Biochemist: The target is an archaeal CTLH domain-containing protein.

Target sequence: MVEPGLTHRFPMLRRAIEHQVVQGRFDESLRLVEELFSLAPDDAGLSKLKARFAADLVKRAVQAQKIEAASRIVELFESKVPAAHLGDQERQALKRAKEDLVSL

Starting nanobody sequence: QLQLQESGPGLVKPSETLSLTCTVSGGSIRIGVLAWGWIRQPPGKGLEWIGHISYRGSTDYNPSLENRVTISVDTSKNQFSLKLSSVTAADTAVYYCARYLLLYGGGVELGYRGQGTLVTVSS

Structural biologist: Every structure and outcome here is computed, so each is a plausible guess rather than a measurement.

Biochemist: The first round is Arg56Ser, in the binder's CDR2. Does the nanobody hold on any differently?

Structural biologist: Arg56 forms a salt bridge with the target's Glu75, close to its like-charged Arg72. With serine, the predicted hold weakens. Serine makes no lasting contact, so the lost bridge may outweigh any relief from repulsion. The starting design remains the parent, our best so far.

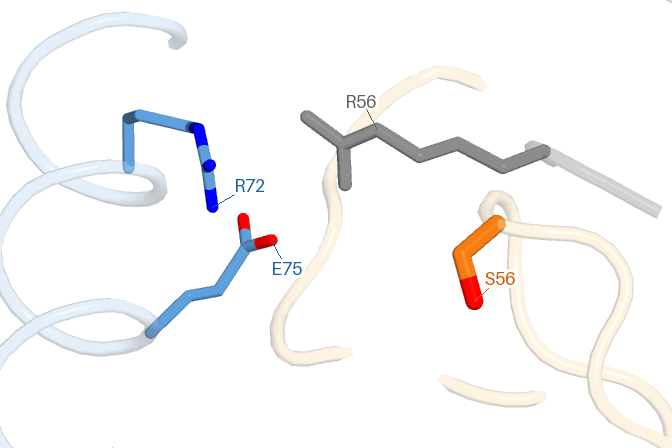
Arg56Ser, with the old side chain gray, the new one orange, and target residues Arg72 and Glu75 blue. These views use one predicted model apiece and draw its polar contacts as dashes; some don't hold up in repeat predictions, and the text doesn't count them.

Biochemist: Should we expect Ile31Leu, in CDR1, to improve the binder?

Structural biologist: Ile31 rests against target Ile67. Yes, improvement is expected. Leucine keeps that contact and adds target Glu68 and Ser71, perhaps because branching farther from the backbone fits this helix better. This becomes the parent.

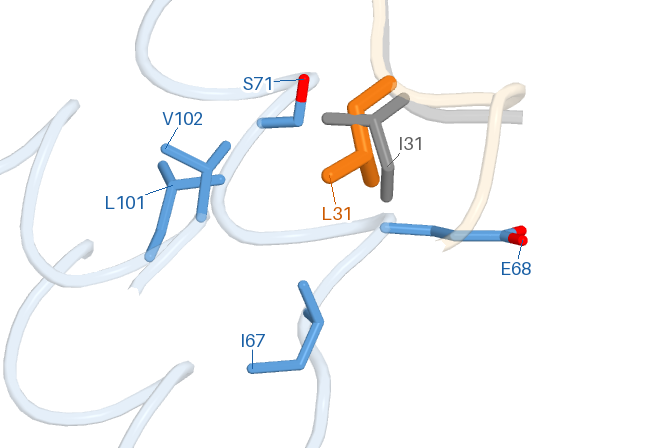
Ile31Leu beside target Ile67, Glu68 and Ser71.

Biochemist: Is Leu31Val with Tyr104His stronger or weaker than that parent?

Structural biologist: Leu31 has the contacts just described. Tyr104, in CDR3, lies against target Phe77, Glu78, Pro82, Ala83, Leu86 and Leu94, and hydrogen-bonds to the backbone of Val81 and Pro82. The pair is predicted to be far weaker. Valine only grazes the target, and histidine loses Pro82 and both leucines. Both probably reach too little, though their effects aren't separated.

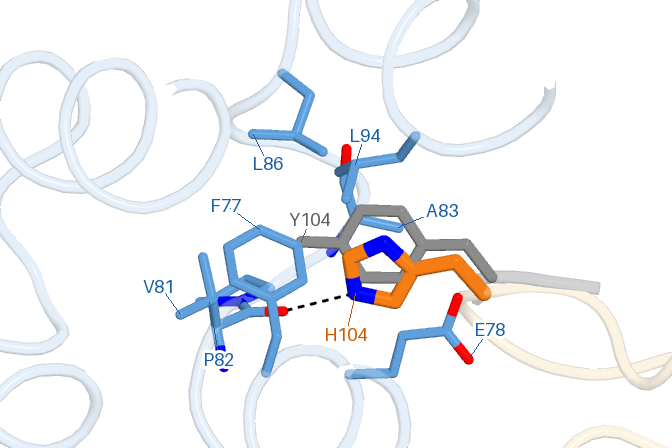
Tyr104His among target Phe77, Glu78, Val81, Ala83 and Leu86.

Biochemist: If we swap in Val33Glu, does the hold change?

Structural biologist: Val33, in CDR1, touches target Val74 and Lys98, and its backbone hydrogen-bonds to Ser71. The modelled hold drops sharply. Glutamate still meets all three and adds target Leu101, but binder Leu31 trades its earlier contacts for that same leucine. A charge in this partly nonpolar spot probably disturbs the loop.

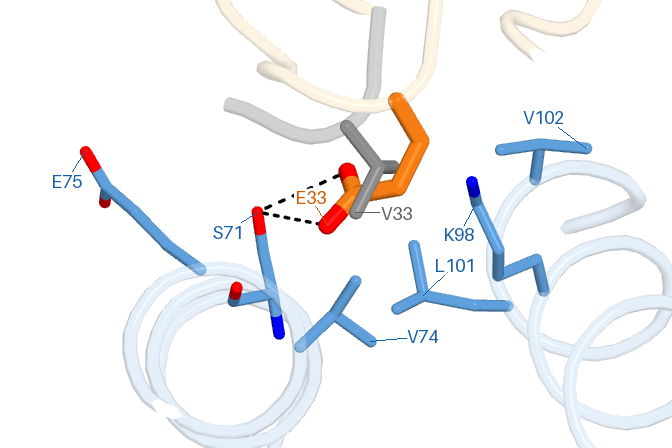
Val33Glu near target Ser71, Val74, Lys98 and Leu101.

Biochemist: Would Tyr104Gly bring an improvement?

Structural biologist: Tyrosine fills the target patch around Phe77 and Leu86. No, expect a large decline. Glycine merely brushes target Glu78 and Lys98, suggesting that the ring's packing and the hydrogen bonds supply much of the grip.

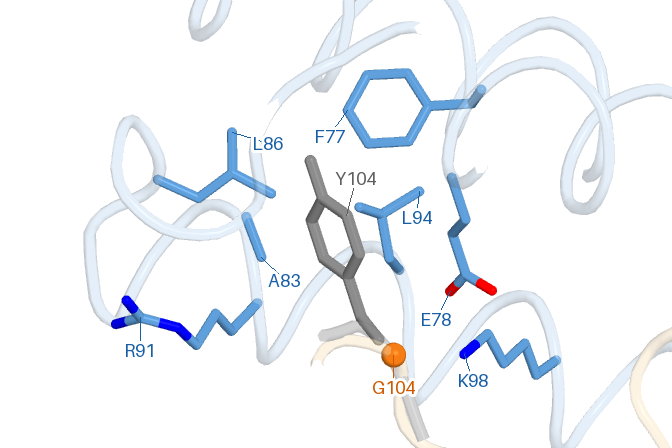
Tyr104Gly with target Phe77, Glu78, Leu86 and Lys98.

Biochemist: Does Leu31Lys with Arg99Ile make a stronger or weaker binder?

Structural biologist: Leu31 covers target Ile67, Glu68 and Ser71, while Arg99, in CDR3, skims target Val102 and Leu104. Much weaker, by prediction. Lysine retains only Ser71, isoleucine hardly reaches Val102, and binder Val33 loses its backbone hydrogen bond. Lost leucine packing is a plausible cause, but either replacement could contribute.

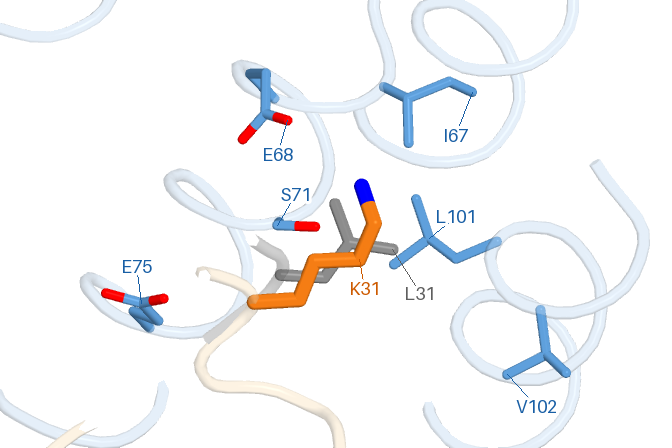
Leu31Lys beside target Ile67, Glu68 and Ser71.

Biochemist: Does the binder hold differently with Leu31Thr and Val33Asn?

Structural biologist: Together, the old residues contact target Ile67, Glu68, Ser71, Val74 and Lys98. The predicted hold is far poorer. The variant cannot be placed reliably, so its contacts are unknown. Making both nonpolar side chains polar may undermine CDR1's fit.

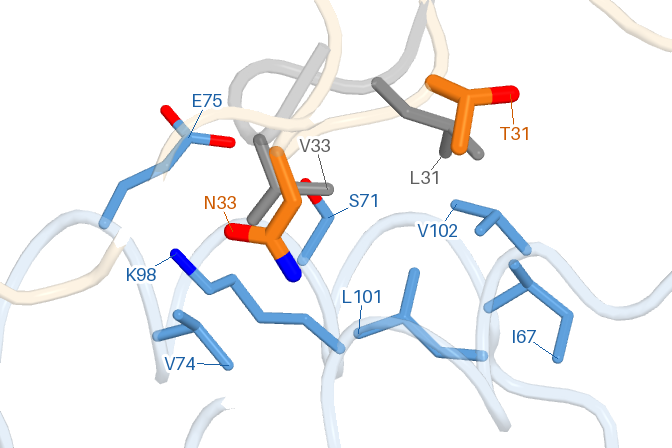
Val33Asn and Leu31Thr laid onto the parent's pose, near target Ile67, Ser71, Val74 and Lys98.

Biochemist: Should Arg30Ser with Leu103Phe improve things?

Structural biologist: Arg30, in CDR1, lightly touches target Glu68, and Leu103, in CDR3, grazes target Lys98. No, a steep decline is expected. Serine has no stable contact, phenylalanine leans on target Lys95, and binder Val33 loses Lys98. The bulky ring might shift the loops, but the contacts don't clearly explain so large a drop.

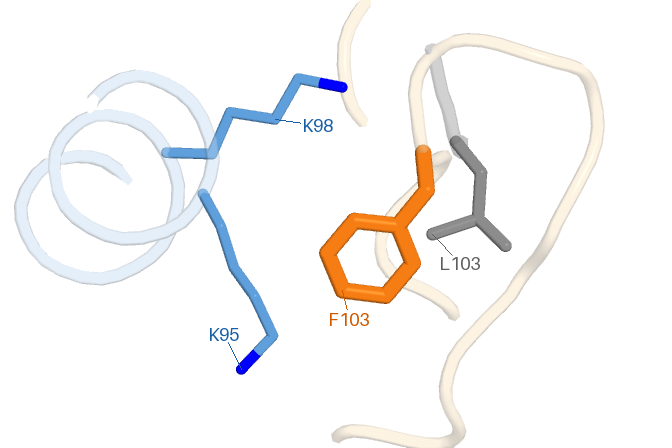
Leu103Phe near target Lys95 and Lys98.

Biochemist: Is Arg99Met with Leu102Ile, both in CDR3, stronger or weaker?

Structural biologist: Arg99 only skims the target's end, and Leu102 hydrogen-bonds through its backbone to target Lys98. Stronger, in the prediction. Isoleucine keeps that bond, and methionine settles against target Val102. Binder Ser28 gains a hydrogen bond to target Glu68, and binder Leu101 reaches target Glu99. Methionine may suit the valine better than arginine does, but the credit belongs to the pair. Both carry forward.

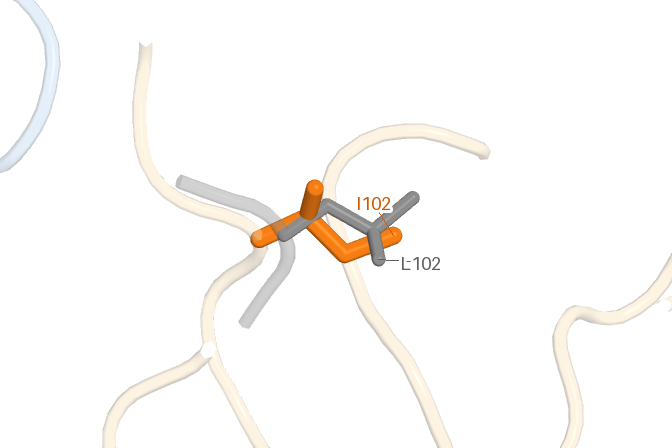
Leu102Ile, with no target residue close enough to draw.

Biochemist: Do Asp60Asn and Ile102Lys alter the hold?

Structural biologist: Asp60, in CDR2, has no regular partner on the target, and Ile102 has that backbone bond. Not really; the computed hold is about the same. Asparagine stays out of contact and lysine keeps the bond, presumably because it needs no particular side chain. The parent stays.

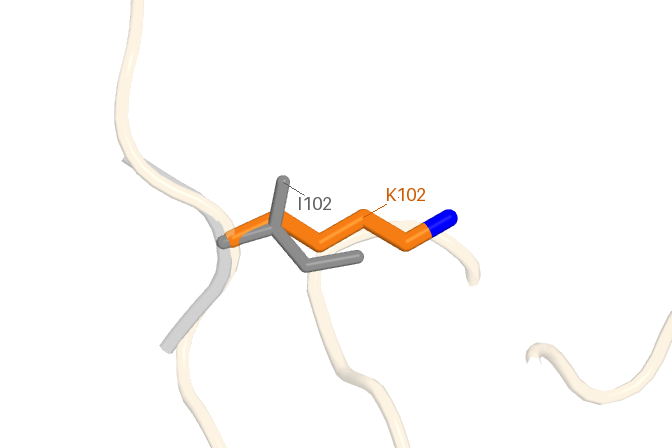
Ile102Lys, with no target residue within drawing range.

Biochemist: Can we expect improvement from Arg56Tyr with Leu101Gln?

Structural biologist: Arg56 pairs with target Glu75, and Leu101, in CDR3, lies along target Lys95, Lys98 and Glu99. No, expect a decline. Tyrosine touches and hydrogen-bonds to Glu75, but glutamine only brushes target Val102, and binder Val33, Met99 and Ile102 each lose a contact. Looser CDR3 packing may be part of the cause.

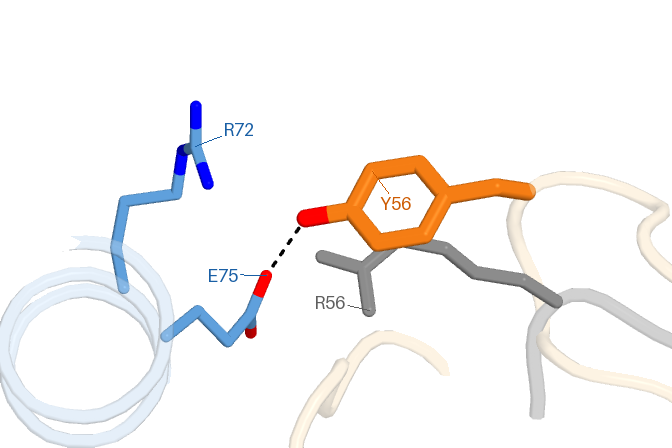
Arg56Tyr beside target Arg72 and Glu75.

Biochemist: Is Ala35Leu with Asp60Asn stronger or weaker than the parent?

Structural biologist: Neither Ala35, in CDR1, nor Asp60 steadily touches the target. The variant is predicted to be stronger. The new residues make no steady contact either, while binder Val33 loses its bond to target Ser71 and binder Met99 leaves target Val102. The contacts don't explain the gain. Both replacements join the parent.

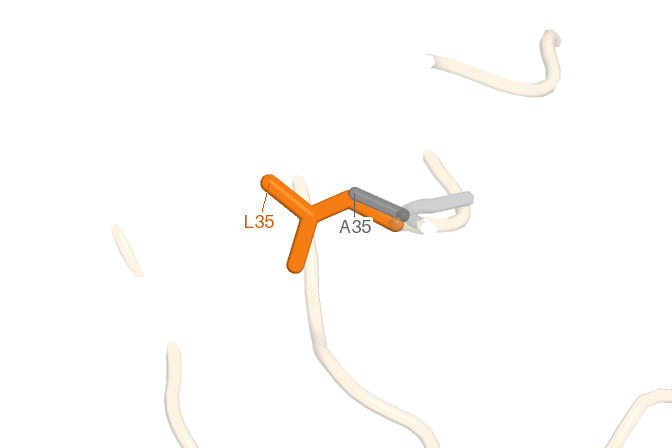
Ala35Leu, with no target residue near enough to show.

Biochemist: What happens to the hold with Tyr104Asp and Tyr112Ala?

Structural biologist: Tyr104 still occupies its largely nonpolar patch, while Tyr112, also in CDR3, just reaches target Leu104. The predicted hold falls greatly. Alanine makes no steady contact, and aspartate touches only target Glu78, another negative charge. Lost packing plus repulsion is the likely explanation.

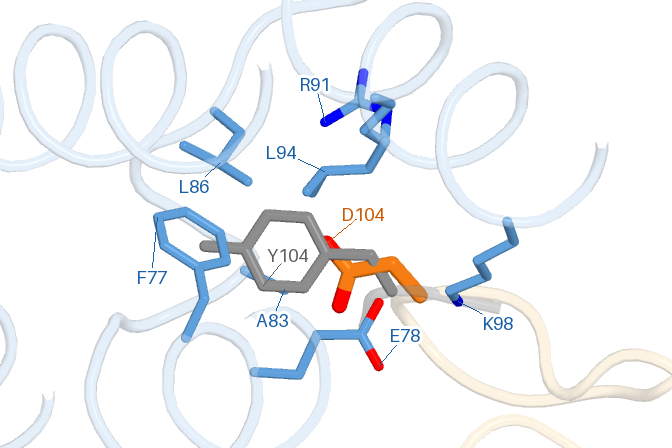
Tyr104Asp among target Phe77, Glu78, Leu86 and Leu94.

Biochemist: Would Arg56Ser improve the present parent?

Structural biologist: Arg56 still bridges to target Glu75 near Arg72. No, expect no meaningful change, so arginine stays. Serine again lacks a partner. Since the same replacement hurts the starting design, the bridge's value seems to depend on the rest of the binder.

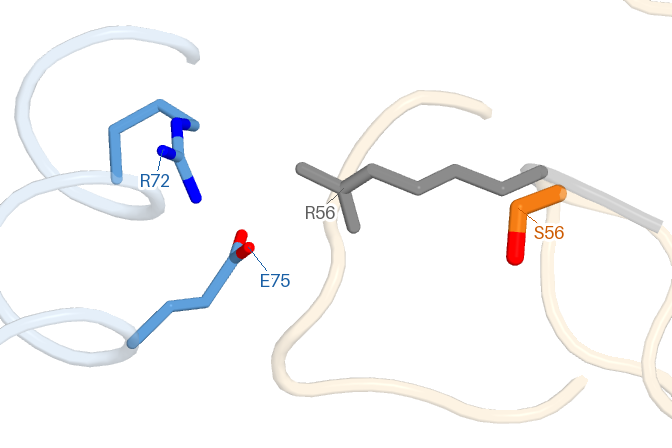
Arg56Ser near target Arg72 and Glu75.

Biochemist: Is Val33Ile with Tyr104Gly stronger or weaker?

Structural biologist: Val33 touches target Ser71, Val74 and Lys98, and Tyr104 sits in its usual patch. Far weaker, as modelled. Isoleucine gains target Leu101 and a backbone bond to Ser71, but glycine vacates the patch. Tyr104Gly alone causes a large drop in an earlier parent, so it probably dominates.

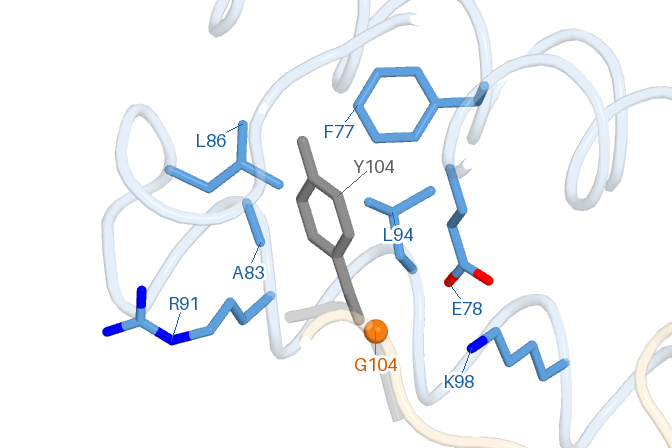
Tyr104Gly with target Phe77, Glu78, Leu86 and Leu94.

Biochemist: Does swapping in Tyr104Arg change the hold?

Structural biologist: Tyrosine contacts target Phe77, Glu78, Ala83, Leu86 and Leu94, and bonds to the backbone of Val81 and Pro82. Yes, the predicted hold weakens. Arginine bonds to the target backbone at Glu78 and Val81 and touches Glu78 and Ala83, but misses the phenylalanine and leucines. Its reach and hydrogen bonds may explain why it costs less than glycine.

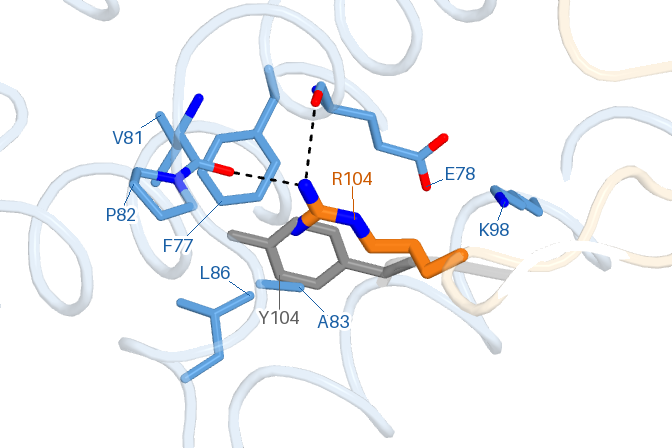
Tyr104Arg among target Phe77, Glu78, Val81 and Ala83.

Biochemist: Should we expect a gain from Gly32Leu with Glu109Asp?

Structural biologist: Gly32, in CDR1, makes backbone hydrogen bonds to target Ser71 and Glu75. Glu109, in CDR3, forms a salt bridge with target Lys95. No, expect a large decline. Aspartate keeps the bridge, but leucine presses on Glu75 without either bond, and binder Ser28, Arg30 and Leu31 lose contacts with target Glu68. The added side chain probably pushes CDR1 out of place.

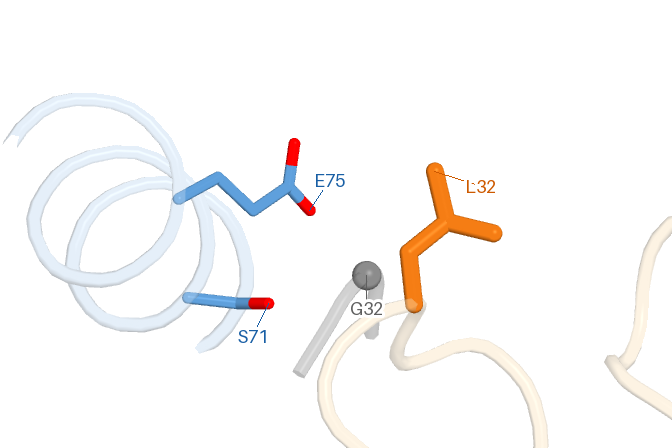
Gly32Leu beside target Ser71 and Glu75.

Biochemist: Is Leu101Gln alone stronger or weaker?

Structural biologist: Binder Leu101 now rests on target Lys95 and Glu99. Weaker, by prediction. Glutamine again only grazes target Val102, and binder Leu2, Val33 and Tyr104 each lose a packing contact, though a few contacts form elsewhere. Leucine probably better suits the hydrocarbon stems of those charged residues.

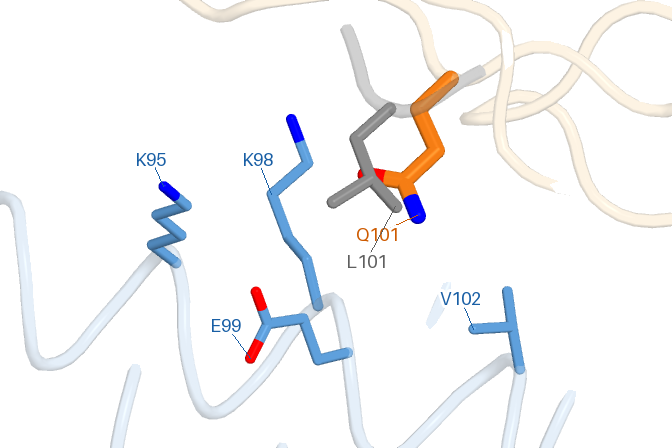
Leu101Gln near target Lys95, Lys98, Glu99 and Val102.

Biochemist: Which design comes out best?

Structural biologist: The one carrying Ile31Leu, Ala35Leu, Asp60Asn, Arg99Met and Leu102Ile. It is predicted to bind far better than the start, with a confidently modelled interface.

Final sequence: QLQLQESGPGLVKPSETLSLTCTVSGGSIRLGVLLWGWIRQPPGKGLEWIGHISYRGSTNYNPSLENRVTISVDTSKNQFSLKLSSVTAADTAVYYCAMYLILYGGGVELGYRGQGTLVTVSS

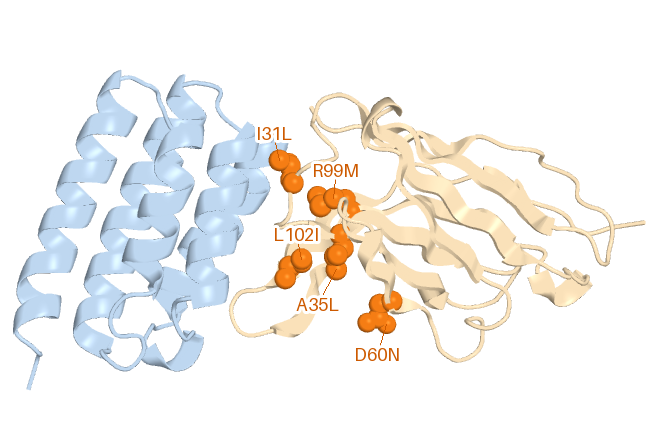
The whole final complex, with the target pale blue, the binder pale orange, and side chains that differ from the start as orange spheres.

Biochemist: What does this target want from a binder?

Structural biologist: The predictions favor an interface carried by CDR1 and CDR3. Binder position 104 does best with tyrosine, which combines broad packing around target Phe77, Leu86 and Leu94 with hydrogen bonds to the target backbone. In CDR1, they favor leucine at 31, glycine at 32 and nonpolar valine at 33, fitted along the target helix from Ile67 to Glu75. Binder position 101 prefers leucine against target Lys95 and Glu99. Binder position 102 works through its backbone and appears tolerant, while the salt bridge from binder Arg56 helps in only one of two backgrounds.

They disfavor small or charged residues at binder position 104, a negative charge at 33 and glutamine at 101. Smaller or polar residues at 31 and bulk at 32 also look risky, though that evidence comes only from paired replacements.